The target is UPF0102 protein DBX93_03255 from Eubacteriales, possibly a single domain of it: MTTKNIGDRGEALAARELKKHGYRILAKNFRSAHGEIDIIAEDRDVLVFVEVKTRKDCAGNFDAYGLPCEAVNADKQRHILYTARVFLAQHPTDKYIRFDVIEVYLGKDVRINHIESAFEAR

The starting binder is a nanobody, numbered sequentially along its chain: EVKLVESGGGLVQPGGSLRLSCAASGSVSSLNPMGWYRQTPGKQRDLVADIELDGITYYGDSVKGRFTISRDNTKNTVYLQMNSLKPEDTAVYYCYGFLIINKIYWGQGTQVTVSS

Structure prediction before any mutation:
């Protein structure tokens, strides 16, 4: 399974998880000149920009892989923030803005860890 | 409450230069980022450039290398130096600035026309 196929499956699973929890998907793979946002979603109170991190677990690895992946680094946060501003310029809203990470672990069983407010707009 | 005032547009020949200014006034201390979008008839607004309070800049691909954005934080003013202008740069240029991620202020726009 290629890196792209793993990422695409992870994004599909993350979108499904969001829908299960009452979110409506507004966009997937929204791009700007300087970045991309994997999923944009909303509920009645919040508009959420979601970074999906997908990992294919290796057999034999334990609890260390249950921890969150690396935090979204400063450069990635900046590009996500830039791209979110592009979206919001086109789609104004008064909702609370949140930046989440969804970690998808593709092992024997799929495990999803949704980290709300993984970082804040600056 | 916040007002963006643009200036510096006009008519210029291909290869010429223009300098746009946008000053923010009102009850807020600083907008971050500030910059410009441009719009041609029948198209969506495209990013031209913006600049953060700490000086980090972003440029649209079509203007990179020809346009330079800068800001004077003491005046809440941003400047766009536009060099080597081409007919395809003809558009209405809109200043913008973010108070917070979902509160955007827009100027009224200034026309830039590049033609012989």
């Amino acid at each position: 399974m290629t890196t792209k196929n793993i990422g695409d499956r992870g994004e599909a699973l993350a979108a499904r998880e969001l829908k299960k929890h009452g979110y409506r998907i507004l966009a997937k793979n929204f791009r700007s000149a300087h970045g991309e946002i994997d999923i944009i979603a909303e509920d009645r109170d919040v508009l959420v920009f979601v970074e999906v991190k997908t990992r294919k677990d290796c057999a034999g690895n334990f609890d260390a892989y249950g921890l969150p992946c690396e935090a979204v680094n400063a450069d990635k946060q900046r590009h996500i923030l830039y791209t979110a501003r592009v979206f919001l310029a086109q789609h104004p809203t008064d909702k609370y803005i949140r930046f989440d990470v969804i970690e998808v672990y593709l092992g024997k069983d799929v495990r999803i860890n949704h980290i709300e407010s993984a970082f804040e707009a600056r | 409450e916040v007002k963006l005032v643009e200036s510096g547009g006009g008519l210029v020949q291909p290869g010429g230069s223009l300098r746009l200014s946008c000053a923010a006034s009102g009850s807020v201390s600083s907008l971050n980022p500030m910059g410009w979008y441009r719009q041609t008839p029948g198209k969506q607004r495209d990013l031209v450039a913006d600049i953060e309070l700490d000086g980090i800049t972003y440029y649209g691909d079509s203007v990179k290398g020809r346009f330079t954005i800068s800001r004077d934080n003491t005046k809440n003013t941003v400047y766009l130096q536009m060099n080597s202008l081409k007919p395809e740069d003809t558009a209405v240029y809109y200043c913008y600035g973010f108070l917070i991620i979902n509160k955007i202020y827009w100027g009224q726009g200034t026309q830039v026309t590049v033609s012989s």

The site centers on a helical stretch of the target that includes R78, L81, Y82, R85, L88 and A89, along with strand residues I97 and F99 and nearby loops. The nanobody starts with CDR2 against the target's H34, R78, Y82 and R85, and CDR3 reaching across helix and strand.

All structures and binding outcomes here come from computation, and none has been measured. Each variant is compared with the parent, the best design so far.

## Variant 1: position 100

Q: Binder I100, in CDR3, has no steady target contact. What's the predicted verdict on I to D at position 100?

A: Favorable: stronger binding is predicted, and this becomes the parent. D100 makes no steady contact either, so the contacts don't explain the gain.

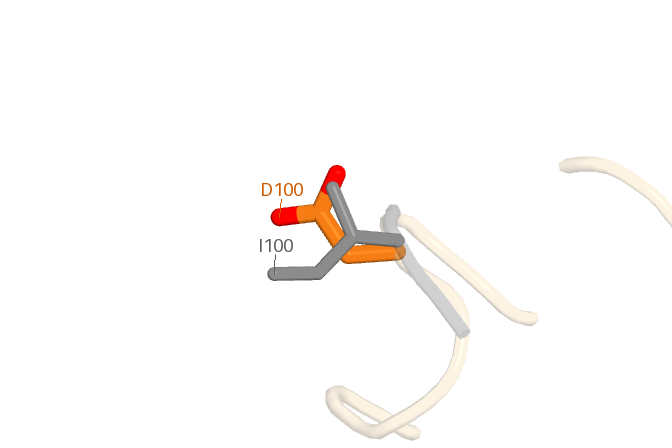
I to D at position 100, with old side chain gray and new orange; target residues, blue in these close-ups, are too distant to appear. In every panel, a dashed line is a polar contact in that particular model; a bond that most other predictions lack is treated as absent in the text.

## Variant 2: position 102

Q: Binder N102 hydrogen-bonds to the target's K95 backbone and rests against its I97. Is N to S at position 102 an upgrade?

A: No, a predicted downgrade. Serine only grazes both residues, probably being too short to stand in for the amide. Binder I56 also leaves target R78.

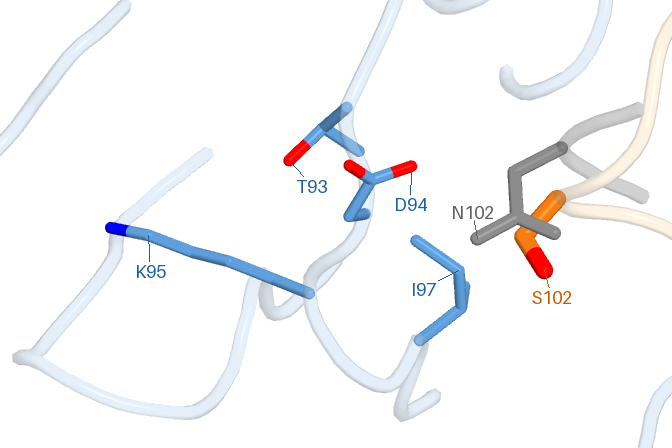
N to S at position 102, near target K95 and I97.

## Variant 3: position 98

Q: Binder F98 lies against target R85. Is weaker binding expected from F to W at position 98?

A: Yes, much weaker binding is predicted. The model cannot place this variant with confidence; the larger ring may not fit.

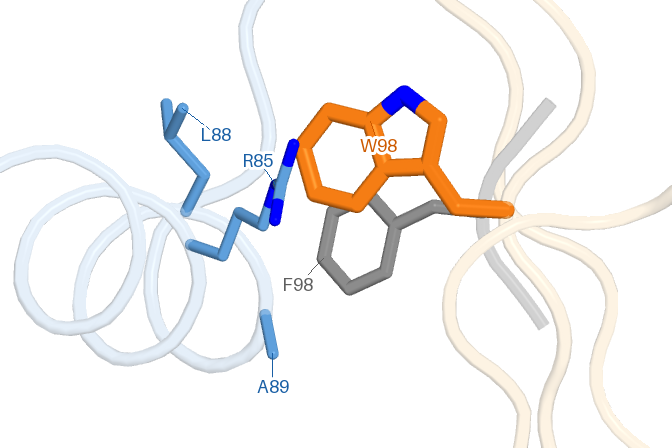
F to W at position 98, laid onto the parent's pose, with target R85, L88 and A89.

## Variant 4: positions 96 and 101

Q: Binder Y96 has no steady contact, while I101 touches target R85, L88, I97 and A121. With Y to D at position 96 and I to L at position 101, should we expect improvement?

A: Yes, a large improvement is expected, and this becomes the parent. The pose shifts. Binder D96 forms a salt bridge with target R85, and L101 settles against target L81, F119, E120 and A121.

Framework residues Y37, Q44 and R45 now meet the target helix, while binder P33 leaves R85 and N102 gives up its earlier contacts. Charge pairing and a better-seated hydrophobic side chain are both plausible reasons, but neither swap can take the credit alone.

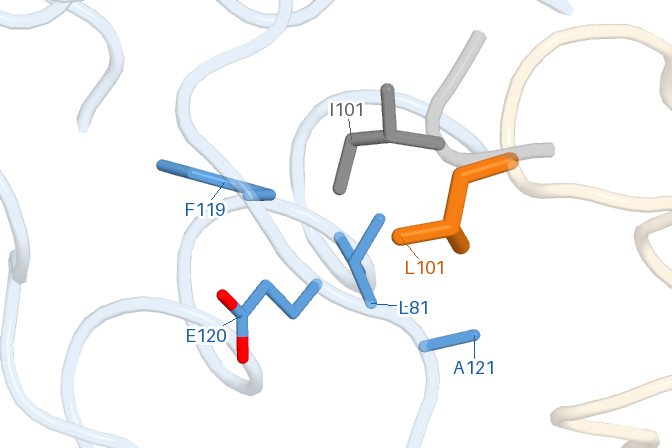
I to L at position 101, with the old binder laid onto the new pose beside target L81, F119, E120 and A121.

## Variant 5: position 104

Q: Binder I104 touches target R85, L88 and I97. Is I to L at position 104 predicted to make a stronger binder?

A: No, it is predicted to be about equivalent, and the parent stays. Leucine keeps R85 and L88 but loses I97, while contacts around target Y82 reshuffle. Either aliphatic shape seems adequate.

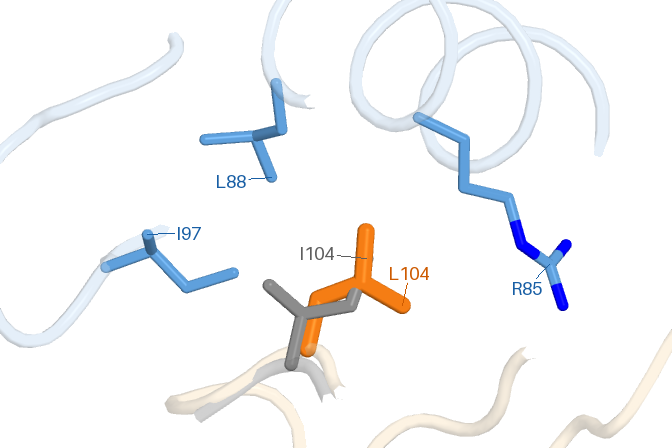
I to L at position 104, with target R85, L88 and I97.

## Variant 6: positions 98 and 102

Q: Binder F98 now sits against target L81, R85 and F99. Binder N102 touches target Y96 and shares a backbone hydrogen bond with target I97. What's the verdict on F to W at position 98 plus N to S at position 102?

A: Unfavorable: far weaker predicted binding. Tryptophan adds L88 and I97, while serine keeps the backbone bond but loses Y96. The framework lets go of target H34 and V86, suggesting that local gains cost fit elsewhere.

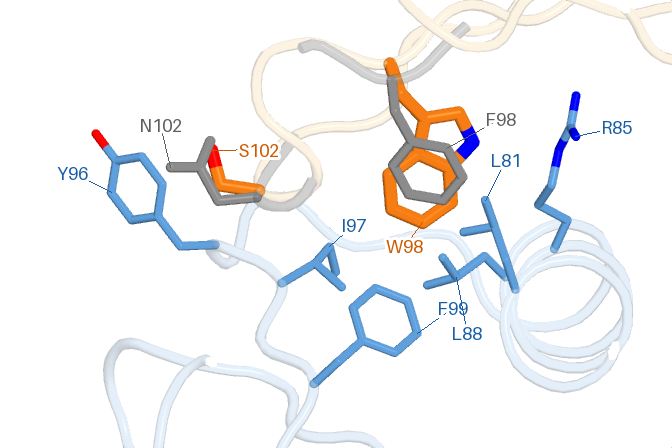
F to W at position 98 and N to S at position 102, with target L81, R85, L88, Y96, I97 and F99.

## Variant 7: positions 35 and 98

Q: Binder G35 only brushes target R85, and F98 touches target L81, R85 and F99. Is G to V at position 35 with F to L at position 98 an upgrade?

A: No, a steep predicted downgrade, with no reliable pose. Valine may crowd a tight spot, or leucine may underfill the ring's space.

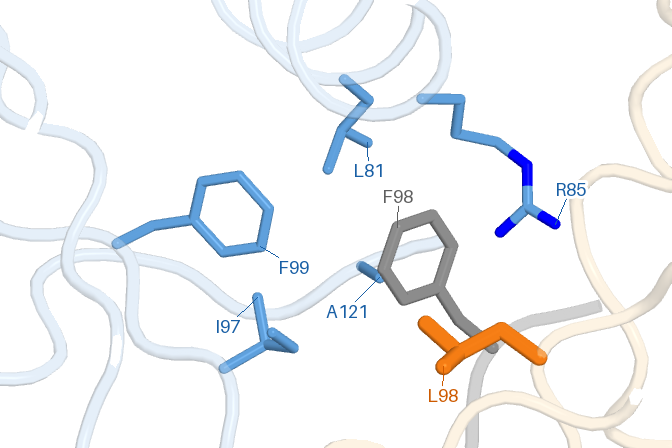
F to L at position 98, with target L81, R85 and F99.

## Variant 8: positions 50 and 52

Q: Binder D50 touches target Y82 and forms a salt bridge with R85; binder E52 forms one with target R78. Is weaker binding expected from D to Y at position 50 and E to D at position 52?

A: Yes, far weaker binding is predicted. D52 keeps its bridge. Y50 touches Y82 and R85 and hydrogen-bonds to R78's backbone, but has no charge to offer R85. That loss is a likely cause, though the framework also loses target H34 and V86.

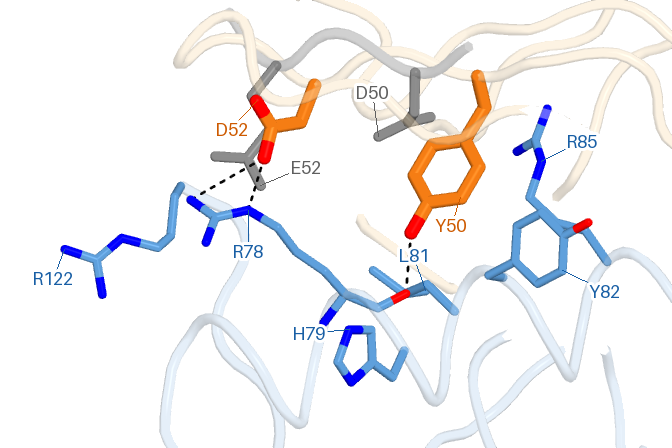
D to Y at position 50 and E to D at position 52, with target R78, Y82 and R85.

## Variant 9: positions 53 and 98

Q: Binder L53 grazes target R122, and F98 contacts target L81, R85 and F99. Should we expect improvement from L to F at position 53 and F to Y at position 98?

A: No, expect a sharp decline. No dependable pose emerges, leaving no contacts to show which swap is responsible.

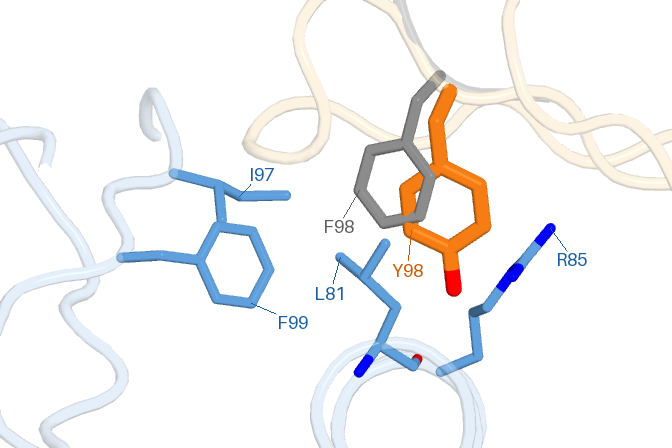
F to Y at position 98, laid onto the parent's pose, with target L81, R85 and F99.

## Variant 10: positions 53 and 96

Q: Binder L53 skims target R122, and D96 pairs with target R85. Is L to V at position 53 with D to N at position 96 predicted to make a stronger binder?

A: No, it is predicted to be weaker. V53 still skims R122, while N96 trades the salt bridge for a hydrogen bond. The missing charge is the likelier cause, although it isn't isolated. Binder D54 gains a bridge to R122, but framework contacts with target H34 and V86 disappear.

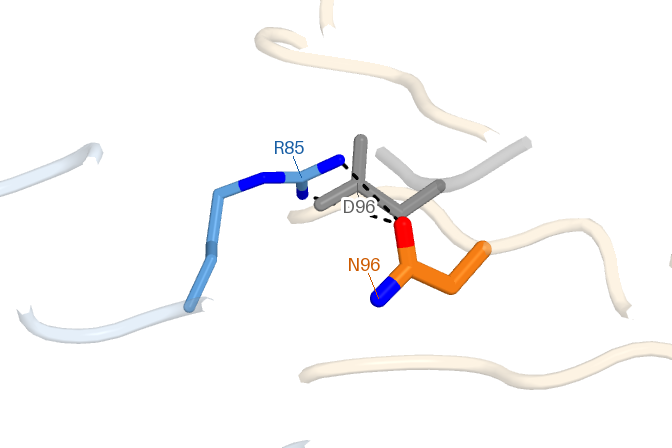
D to N at position 96, beside target R85.

## Variant 11: position 98

Q: Binder F98 nestles among target L81, R85 and F99. What's the verdict on F to W at position 98 alone in this parent?

A: Unfavorable: weaker predicted binding. Tryptophan again adds L88 and I97, but binder Y37, Q44 and D46 lose contacts, so its bulk probably nudges the framework aside. The drop is smaller than in variant 6, suggesting serine added harm there.

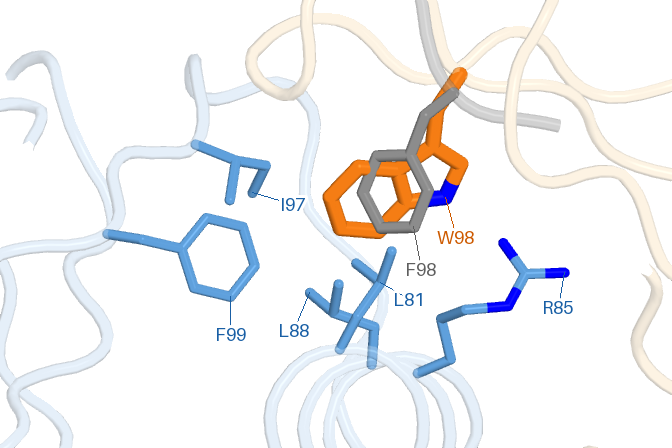
F to W at position 98, with target L81, R85, L88, I97 and F99.

## Variant 12: positions 35 and 103

Q: Binder G35 lightly touches target R85, and K103 hydrogen-bonds to the target's D94 backbone. Is G to Q at position 35 with K to Y at position 103 an upgrade?

A: No, a major predicted downgrade, and the binder's placement is uncertain. Crowding at 35 or a lost bond at 103 could explain it.

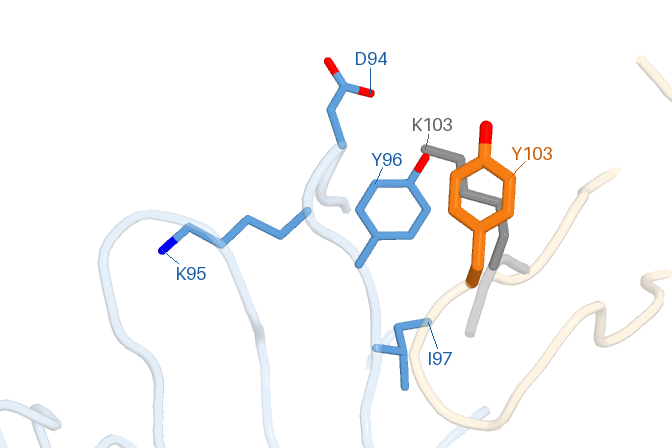
K to Y at position 103, laid onto the parent's pose, near target D94 and K95.

## Variant 13: position 32

Q: Binder N32 just reaches target A121 and R122. Is weaker binding expected from N to S at position 32?

A: Yes, weaker binding is predicted. Serine grazes only R122, and binder I104 loses target I97. These small changes don't clearly explain the decline.

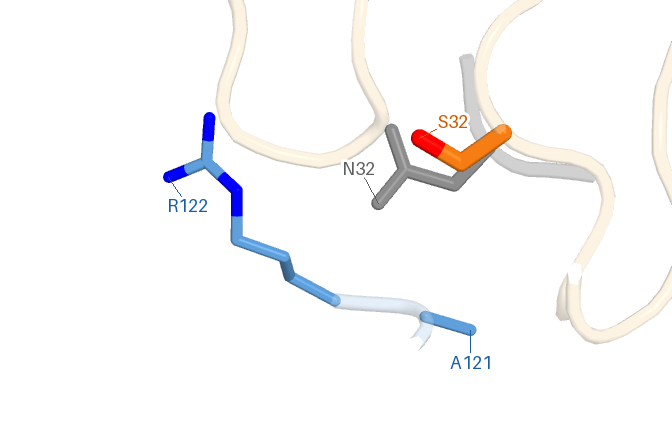
N to S at position 32, near target A121 and R122.

## Variant 14: position 33

Q: Binder P33 rests on target L81. Should we expect improvement from P to D at position 33?

A: No, expect a large decline, with no trustworthy pose. Despite nearby arginines, a charge probably suits the leucine poorly, and CDR1 may miss proline's rigidity.

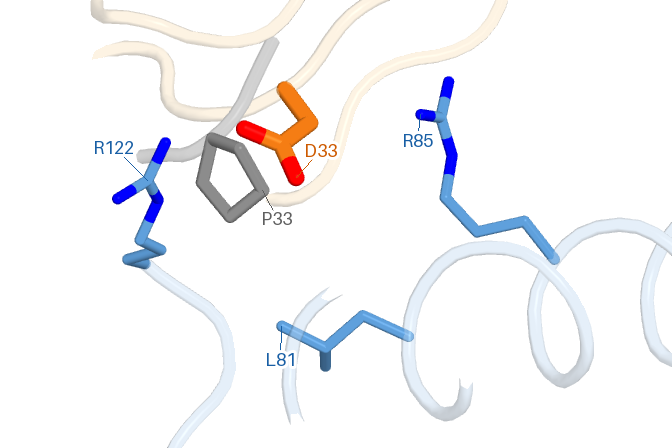
P to D at position 33, with target L81, R85 and R122.

## Variant 15: position 101

Q: Binder L101 contacts target L81, F119, E120 and A121. Is L to W at position 101 predicted to make a stronger binder?

A: No, it is predicted to be weaker. Tryptophan keeps those partners and adds target Q77 and F99, yet the framework loses target H34 and V86. Extra bulk again seems to disturb distant contacts.

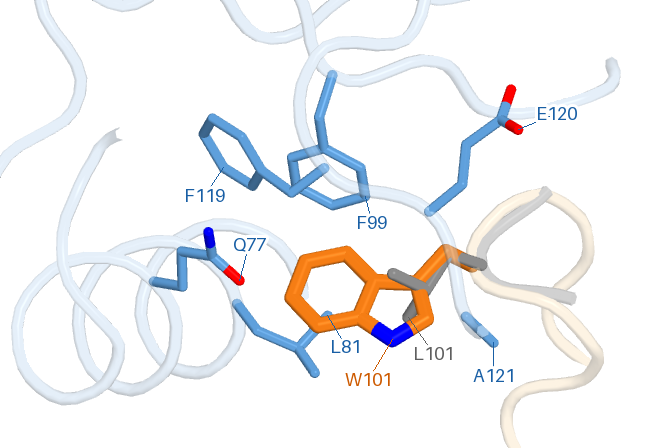
L to W at position 101, with target Q77, L81, F99, F119, E120 and A121.

## Variant 16: position 98

Q: Binder F98 meets target L81, R85 and F99. What's the verdict on F to Y at position 98 by itself?

A: Unfavorable: much weaker predicted binding. The pose shifts, and tyrosine retains only R85. Its hydroxyl is probably unwelcome against the nonpolar L81 and F99, which could also account for variant 9.

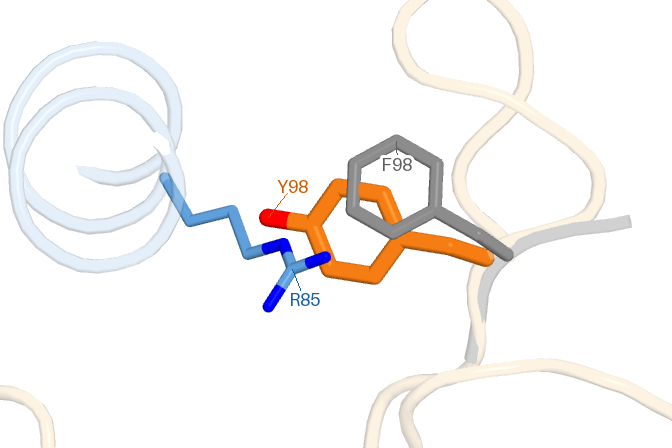
F to Y at position 98, with the old binder laid onto the new pose beside target R85.

## Variant 17: positions 35 and 101

Q: Binder G35 sits at the edge of target R85, and L101 lies against target L81, F119, E120 and A121. Is G to R at position 35 with L to N at position 101 an upgrade?

A: No, a severe predicted downgrade, without a credible pose. Arginine may repel R85, and asparagine brings a polar group to a largely hydrophobic patch. Either could be responsible.

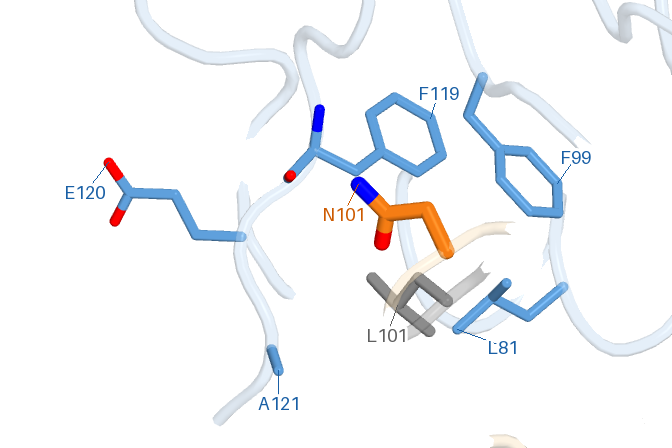
L to N at position 101, laid onto the parent's pose, with target L81, F99, F119, E120 and A121.

## What this target wants

The best design is variant 4, carrying Y to D at position 96, I to D at position 100 and I to L at position 101: EVKLVESGGGLVQPGGSLRLSCAASGSVSSLNPMGWYRQTPGKQRDLVADIELDGITYYGDSVKGRFTISRDNTKNTVYLQMNSLKPEDTAVYYCDGFLDLNKIYWGQGTQVTVSS

It is predicted to bind far better than the start, with moderate confidence in the modelled interface.

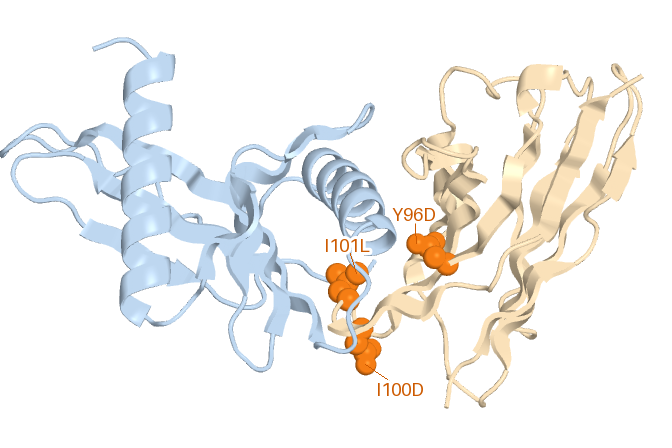
The final complex, target pale blue and binder pale orange, with changed side chains as orange spheres.

The predictions favor acids facing the target's arginines: binder D50 and D96 at R85, and E52 at R78. Beside them, they favor medium-sized hydrophobic side chains: P33 and F98 on target L81, L101 by target F119 and A121, and isoleucine or leucine at 104 on target L88. They also prefer asparagine to serine at 32 and 102, and aspartate to isoleucine at 100. Binder Y37, Q44, R45, D46, L47 and Y58 extend the interface over the helix and target H34.

The modelled results argue against tryptophan at 98 or 101, tyrosine at 98 and aspartate at 33. Keeping G35 and the acids around target R85 looks prudent, though they were only ever replaced alongside other swaps. Above all, the predictions favor a fit that preserves the framework's contacts over a bigger side chain that touches more.